The target is a DUF1311 domain-containing protein from Alphaproteobacteria, and the sequence used may represent one domain of it. The site consists of a loop and the helical surfaces beside it, and the binder is an 85-residue helical minibinder.

Target sequence: MLRFLLPALFFLPMPVLAQDVDCANAMAQRDLNICAEQDWQEADVGLNRAYQETLAKMKAIDADLPPALQGAETALRTAQRAWITYRDAHCSASGFRVRGGSAEPLLIYGCLRQTTIDRTEELLELTEF

Starting binder sequence: MTNREIAEEFERLAREGASPAELIDFLFEGYRDADAWSDRDPDLAAPLVAYEWLNMQLGRGTLDPETEAKAKEVRARIKEELRRR

The two are predicted to dock like this:
Amino acid sequence: MLRFLLPALFFLPMPVLAQDVDCANAMAQRDLNICAEQDWQEADVGLNRAYQETLAKMKAIDADLPPALQGAETALRTAQRAWITYRDAHCSASGFRVRGGSAEPLLIYGCLRQTTIDRTEELLELTEF
Amino acid sequence: MTNREIAEEFERLAREGASPAELIDFLFEGYRDADAWSDRDPDLAAPLVAYEWLNMQLGRGTLDPETEAKAKEVRARIKEELRRR
């Protein structure tokens, strides 16, 4: 069951832990790490919604183009795959500032959250025209 | 206070039940002091943890306007000082 979830290697599925962490008042490093991951997961939901909206826009652009000029959907999908690779590598590097310490997951998830929010904004700009 | 002393006091205040607003007030004063940044020790974990904790508080959108402004200001100060190092 080991899946492609690089951050999750430190945090296996946590059905028990998620119920007891009060993220409004989390102060212990372990709880901060859990809550930072949750904050990123929330940002990721927003990203996926923005991506689907942008994808629909790119498909509509292609539908109005002659076949020889199409490519908007493919360009977007290619950009998103490259962005995921960049995000994971960049945020891994960001965590090295405290490598091996208990705060490393906090820095990684904080980075993942912020880059995911920034990407969401970039995607929505493509729908604005 | 040094970065280490700020981190230790922050944890103590949190264990004693300080509110997010009280903790932000503490960080605001602690990182305003030049002594926090006079430490030549390259251990940057404490201010990095404070930076990310402030991001979490700001991202939840639950702070009153005055506390929110303090959080943004101390976050910016920490970021600027870390950039110099």

On the target, the loop carries Cys23 and Met27, the following helix presents Leu32, Cys35 and Asp39, and a later helical region supplies Arg97, Leu106 and Leu107. All structures here are predicted, and each outcome reflects a computed interface score rather than a measurement. Mutations are always in the binder, and each design is made from and compared with the baseline, the best design up to that point.

## Design 1: A14Y

Ala14, in the binder's first helix, rests against target Met27. With tyrosine in its place, the design is inferior by the score. The ring reaches target Ala26 as well as Met27, and binder Pro20 meets target Asn25. Despite the added contact, a bulky residue here may disturb how the loop sits against the binder.

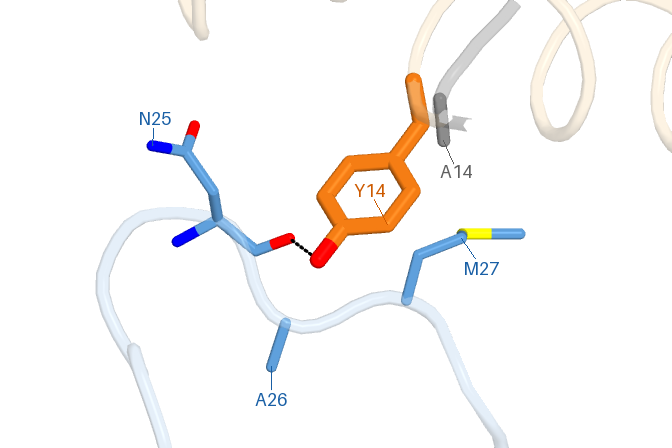
A14Y beside target Asn25, Ala26 and Met27, with the old side chain gray, the new one orange and target residues blue. Dashes in these pictures mark polar contacts in a single prediction; a bond that most other predictions lack is treated as absent in the text.

## Design 2: Q57K

Q57K places a positive charge in the binder's fourth helix, where Gln57 only grazes target Ala24. The score is essentially unchanged, and the starting design remains the baseline. The lysine brushes target Cys23, Ala24 and Ala26 without finding an acidic partner, while binder Arg60 loses its hydrogen bond to the Cys23 backbone.

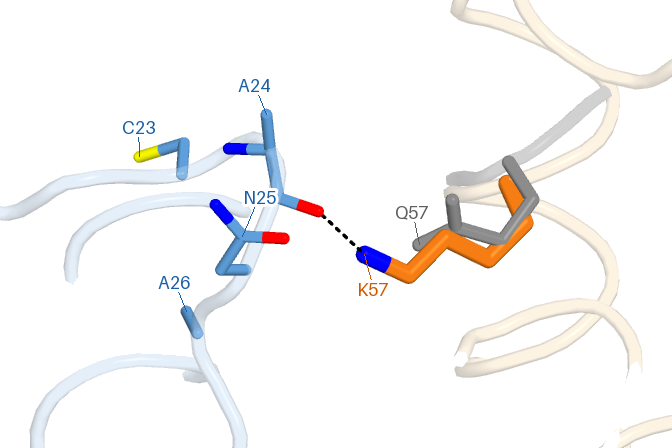
Q57K beside the target loop from Cys23 to Ala26.

## Design 3: A45F, L48M, E52M and R60F

Four residues of the fourth helix change together. Ala45 lightly touches target Val98, Leu48 lies against target Arg97 and Leu107, and Glu52 against target Leu106 and Leu107. Arg60 hydrogen-bonds to the backbone of target Cys23 and forms a salt bridge with target Asp39.

The combination is far inferior by the score, and the binder can no longer be placed with confidence. Removing the polar interactions of Arg60 is one plausible cause, but the four effects cannot be separated.

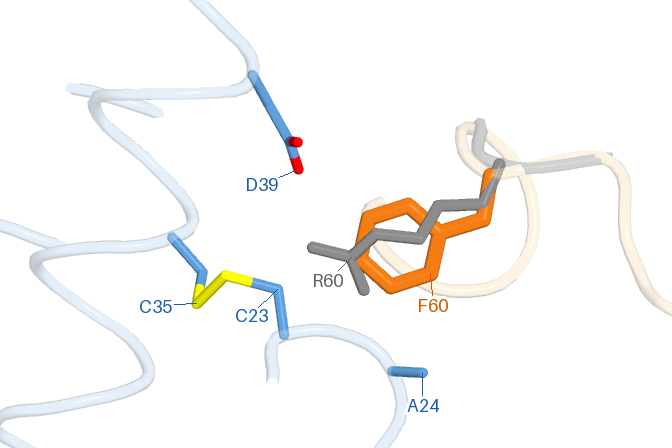
R60F, with the variant overlaid on the baseline pose, near target Cys23, Ala24, Cys35 and Asp39.

## Design 4: M56R

Binder Met56 lies against target Leu32 and Cys35. By the score, arginine here is inferior. It forms a salt bridge with target Asp39 and a hydrogen bond to the backbone of target Cys23, but the hydrophobic contacts disappear and binder Arg60 loses its hold on Cys23. The mutation appears to give up useful packing to compete for partners that are already served.

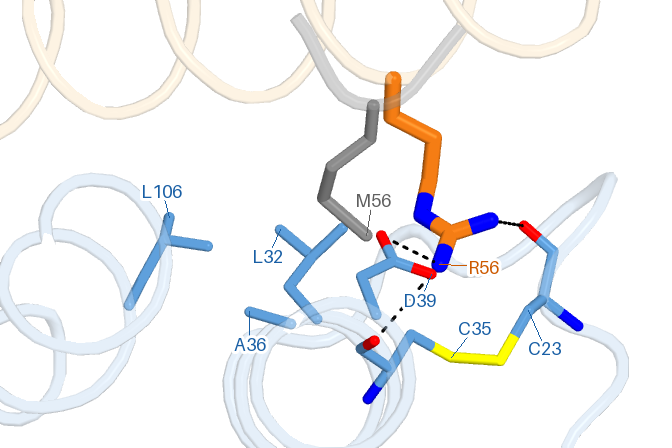
M56R among target Cys23, Leu32, Cys35 and Asp39.

## Design 5: A14G

A14G removes the methyl group with which binder Ala14 meets target Met27. This design is superior by the score and becomes the baseline. Gly14 hardly reaches Met27, and packing is also lost between binder Trp53 and Met27 and between binder Arg60 and target Cys23. The contacts do not explain the gain, although the tyrosine result likewise suggests that small size suits this position.

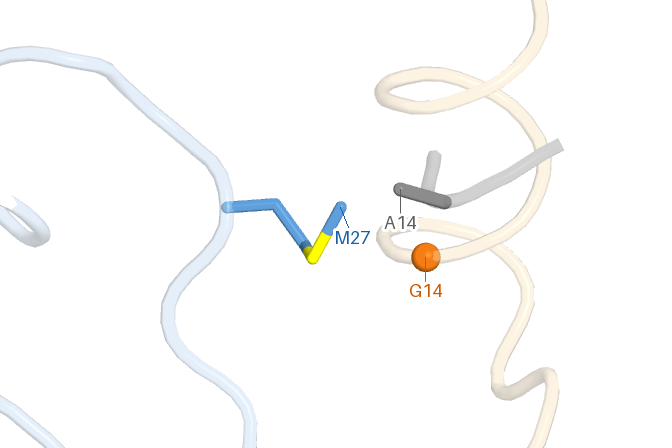
A14G next to target Met27.

## Design 6: L48E

Glutamate replaces binder Leu48, which sits against target Arg97 and Leu107. The two designs are comparable by the score, so leucine stays in the baseline. Glu48 keeps both contacts and adds target Val98, but forms no salt bridge in this model. Its methylene groups probably substitute for part of the leucine.

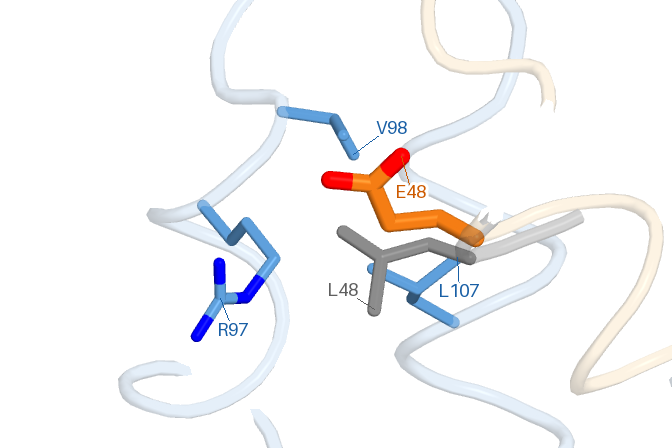
L48E with target Arg97, Val98 and Leu107.

## Design 7: M56F

M56F puts an aromatic ring where the baseline's methionine touches target Cys35. The result is far inferior by the score. Phe56 contacts target Leu32 and Cys35, and binder Trp53 also reaches Leu32, but binder Val49 parts from target Leu106. Hydrophobicity alone seems insufficient, as a broad, rigid ring may shift the helix on the target.

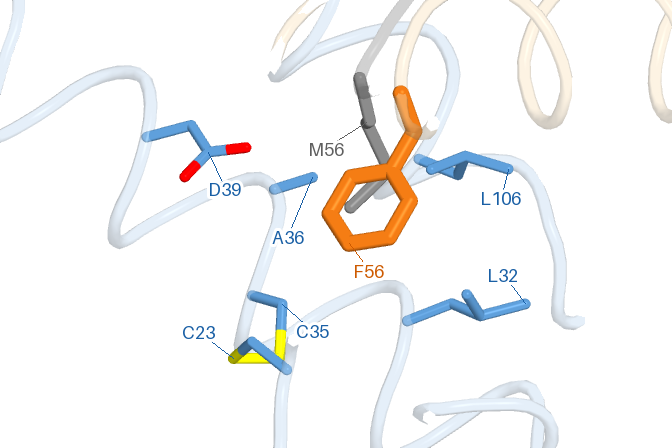
M56F among target Leu32, Cys35, Ala36 and Leu106.

## Design 8: E29D

Glu29, in the binder's second helix, has no consistent contact with the target. Shortening it to aspartate leaves the score about level, and the mutation is not retained. Asp29 also stays clear of the target, which probably explains why this conservative change matters little.

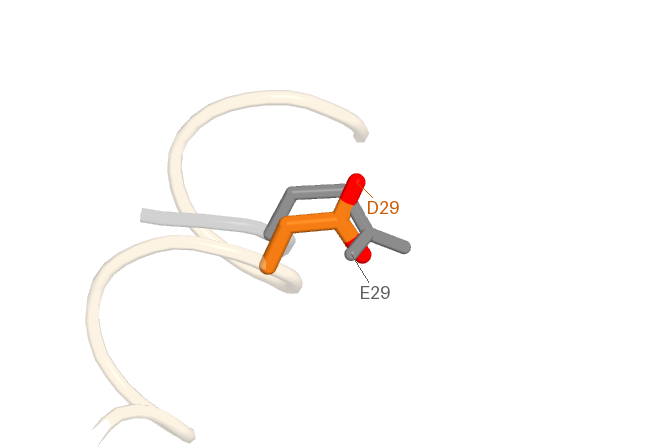
E29D, with no target residue near enough to be drawn.

## Design 9: E11D

The same shortening is applied to binder Glu11, which skims target Met27 and Ala28. By the score the design is on a par with the baseline, which stands. Asp11 has no lasting contact with the target, suggesting that the glutamate's marginal contacts contribute little.

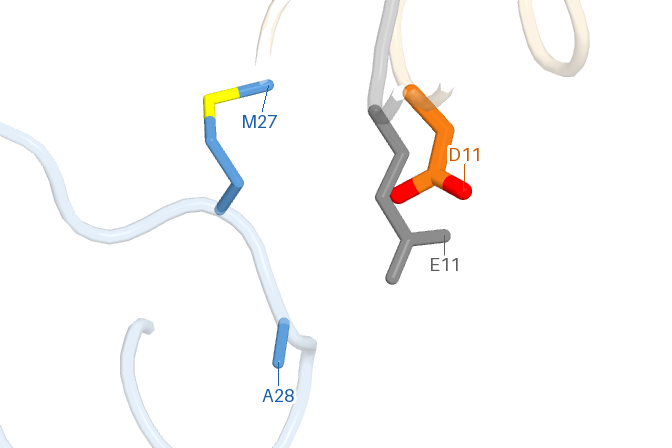
E11D near target Met27 and Ala28.

## Design 10: A45V

A45V enlarges a binder residue that just reaches target Val98. The score shows no clear difference, and alanine is kept. Val45 does settle against Val98, and binder Arg60 regains packing with target Cys23, but these additions appear too minor to register.

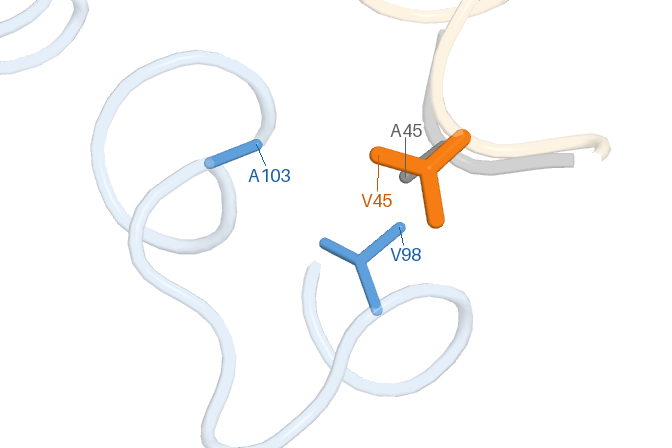
A45V beside target Val98 and Ala103.

## Design 11: E52K

E52K reverses the charge of binder Glu52, which lies along target Leu106. This design is far inferior by the score, and the prediction yields no reliable arrangement of the complex. There are thus no new contacts to interpret, although nearby target Arg113 could make a positive charge unfavorable here.

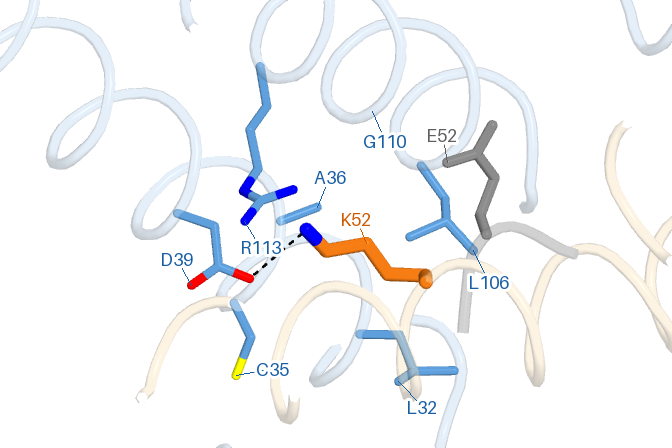
E52K with surrounding target residues, including Asp39, Leu106, Gly110 and Arg113.

## Design 12: R40D, L48E, V49I and M56I

Of the four binder residues changed, Arg40 lies in a loop without steady target contact. Leu48 touches target Arg97 and Leu107, Val49 touches target Leu106, and Met56 touches target Cys35. The combination proves superior by the score, and all four mutations enter the baseline.

Glu48 now forms a salt bridge with target Arg97, which also hydrogen-bonds to the backbone of binder Pro42 and Leu44. Ile49 meets target Ala103, Ile56 fits against target Cys23, Leu32 and Cys35, and binder Glu52 gains target Gly110. Asp40 remains out of contact. The polar network and compact hydrophobic packing may both help, but no single mutation can be credited, and L48E alone is neutral in design 6.

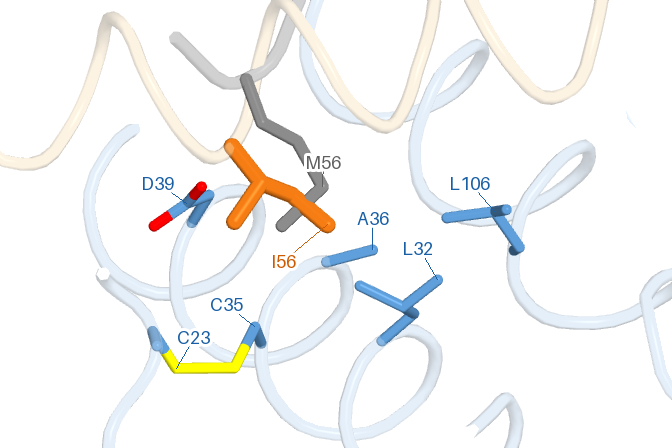
M56I among target Cys23, Leu32, Cys35 and Ala36.

## Design 13: F10L

Phe10, in the binder's first helix, presses against target Met27. Exchanging it for leucine gives a design that is inferior by the score. Leu10 makes no steady target contact, and a new hydrogen bond from binder Gln57 to the backbone of target Ala24 does not compensate. Leucine probably lacks the reach of the ring.

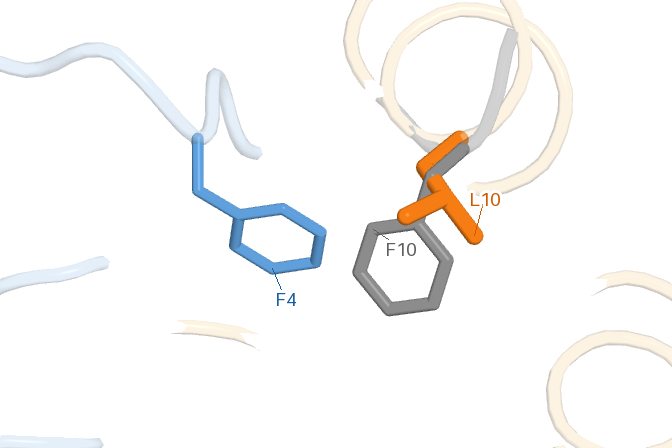
F10L, with the old binder overlaid on the new pose and target Phe4 drawn.

## Design 14: L23I

L23I moves the branch point of a second-helix side chain that contacts target Met27. By the score, isoleucine is superior, and it is carried forward. It still contacts Met27, while binder Ala45 now rests against target Arg97. The altered shape may seat the binder better, though the local contacts show no clear cause.

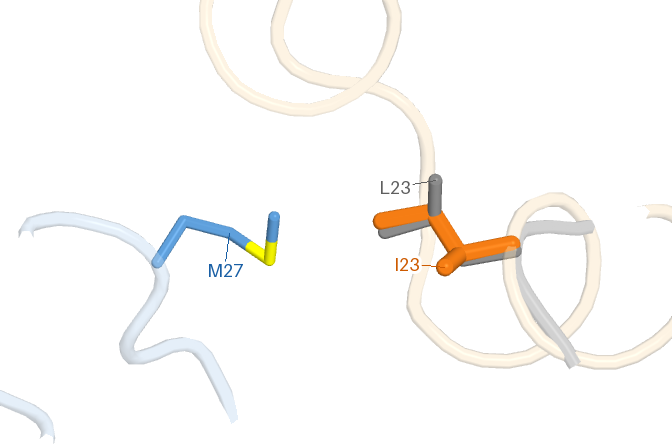
L23I next to target Met27.

## Design 15: E11W

Binder Glu11, which has no stable target contact in the current baseline, becomes tryptophan. The design is superior by the score and takes over as the baseline. Trp11 lies against both target Met27 and Leu32. Since aspartate here is neutral, the gain probably comes from the large indole covering hydrophobic surface that neither acid covers well.

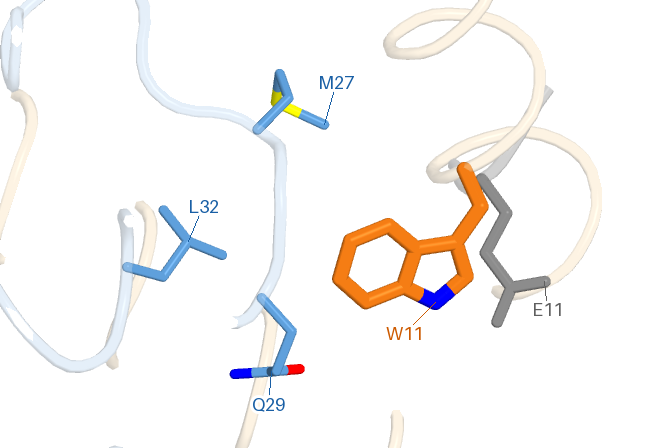
E11W with target Met27, Gln29 and Leu32.

## Design 16: I56H

Histidine replaces binder Ile56, which now contacts target Leu32, Cys35 and Ala36. By the score, this design is far inferior. His56 leaves that patch and hydrogen-bonds to target Asp39 and the Cys23 backbone, while binder Pro42, Leu44 and Ala45 lose their contacts with target Arg97. As with arginine, polar bonds seem a poor exchange for nonpolar fit, and as with phenylalanine, a ring may be hard to accommodate.

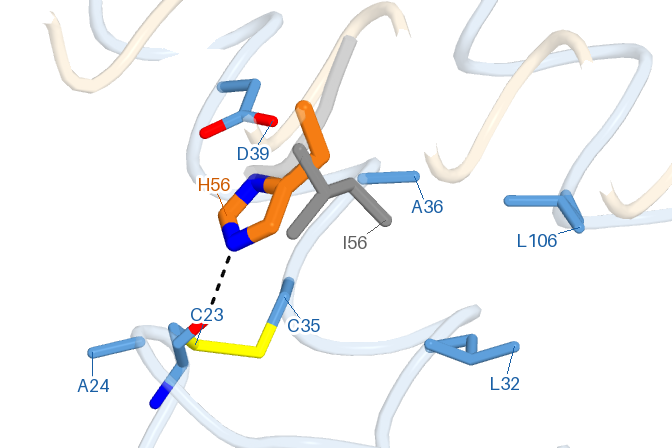
I56H among target Cys23, Leu32, Cys35, Ala36 and Asp39.

## Design 17: E52Q

E52Q removes the charge but largely preserves the shape of binder Glu52, which touches target Leu106 and Gly110. The amide is inferior by the score. Both contacts persist, but the hydrogen bonds from the binder backbone to target Arg97 disappear. Together with E52K, this suggests that the negative charge matters, even though Glu52 shows no salt bridge.

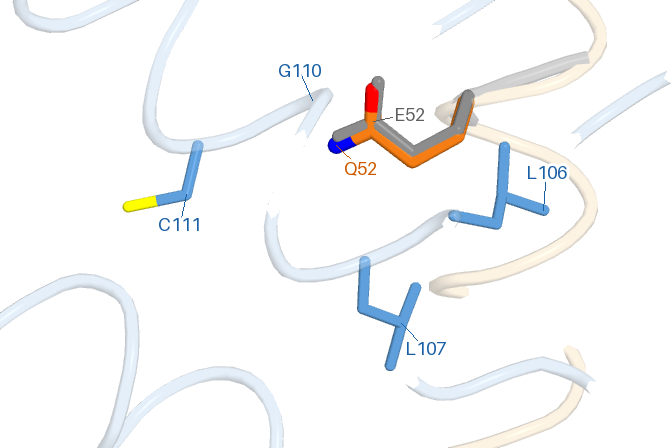
E52Q beside target Leu106, Leu107, Gly110 and Cys111.

## Design 18: E48K

Binder Glu48 pairs with target Arg97 and touches target Leu107. Reversing its charge makes the design inferior by the score. Lys48 retains the Leu107 contact, but the salt bridge is lost, along with the hydrogen bonds from binder Pro42 and Leu44 to Arg97. Repulsion between lysine and arginine plausibly unsettles this network.

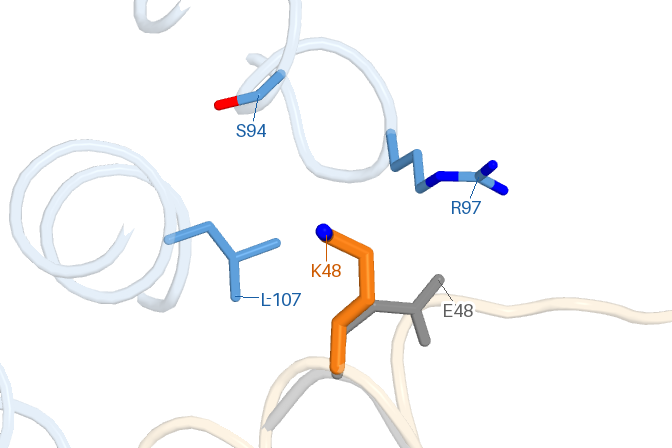
E48K with target Ser94, Arg97 and Leu107.

## Design 19: I23V

I23V trims one carbon from binder Ile23, which lies against target Met27. Valine is inferior by the score, so isoleucine stays. Val23 still touches Met27, but binder Trp11 no longer does. Given the result for leucine, both the length and the branching of isoleucine may help to position the methionine among its neighbors.

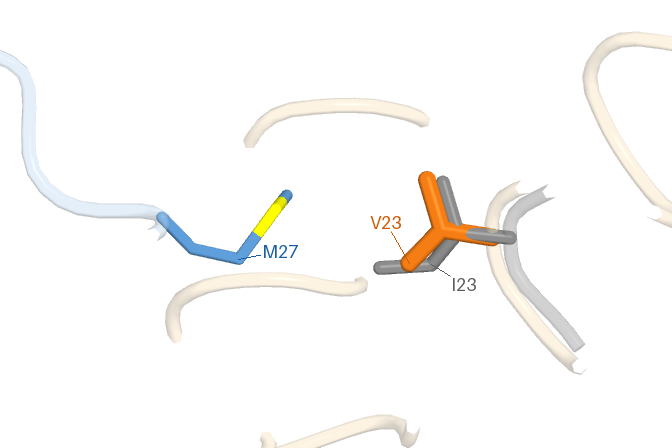
I23V next to target Met27.

## The final design and the target's preferences

The best design overall is design 15, which carries E11W, A14G, L23I, R40D, L48E, V49I and M56I. It is far superior to the starting design by the score, and its interface is predicted with confidence.

Final binder sequence: MTNREIAEEFWRLGREGASPAEIIDFLFEGYRDADAWSDDDPDLAAPEIAYEWLNIQLGRGTLDPETEAKAKEVRARIKEELRRR

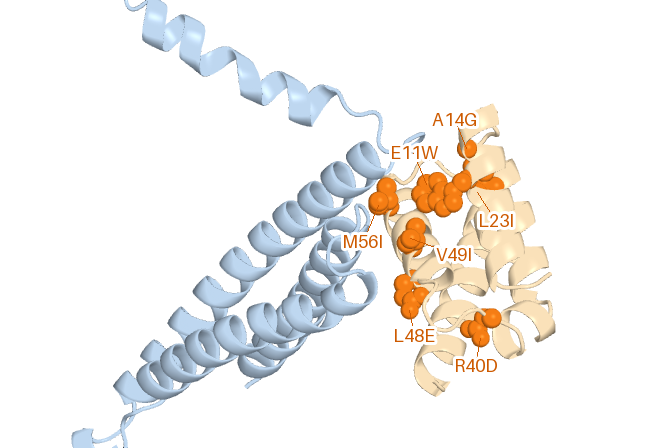
The final complex, with the target pale blue, the binder pale orange and side chains that differ from the start as orange spheres.

The predictions favor a hydrophobic enclosure for target Met27, built from binder Phe10, Trp11, Ile23 and Trp53, with glycine at nearby position 14. Against target Leu32, Cys35 and Ala36, they favor a nonpolar, non-aromatic side chain at binder position 56, here isoleucine. Binder Ile49 extends the packing to target Ala103 and Leu106.

Polar interactions flank this core. Binder Glu48 and the backbone of Pro42 and Leu44 engage target Arg97, and glutamate is preferred at binder position 52. At the other end, binder Trp53 and Gln57 hydrogen-bond to the backbone of the target loop, and binder Arg60, never mutated alone, pairs with target Asp39.

In the binder, the predictions disfavor bulk at position 14, smaller side chains at 10 and 23, lysine at 48, loss of the negative charge at 52, and rings or arginine at 56. They favor close hydrophobic fit and compatible charge over added hydrogen bonds that come at the expense of that fit.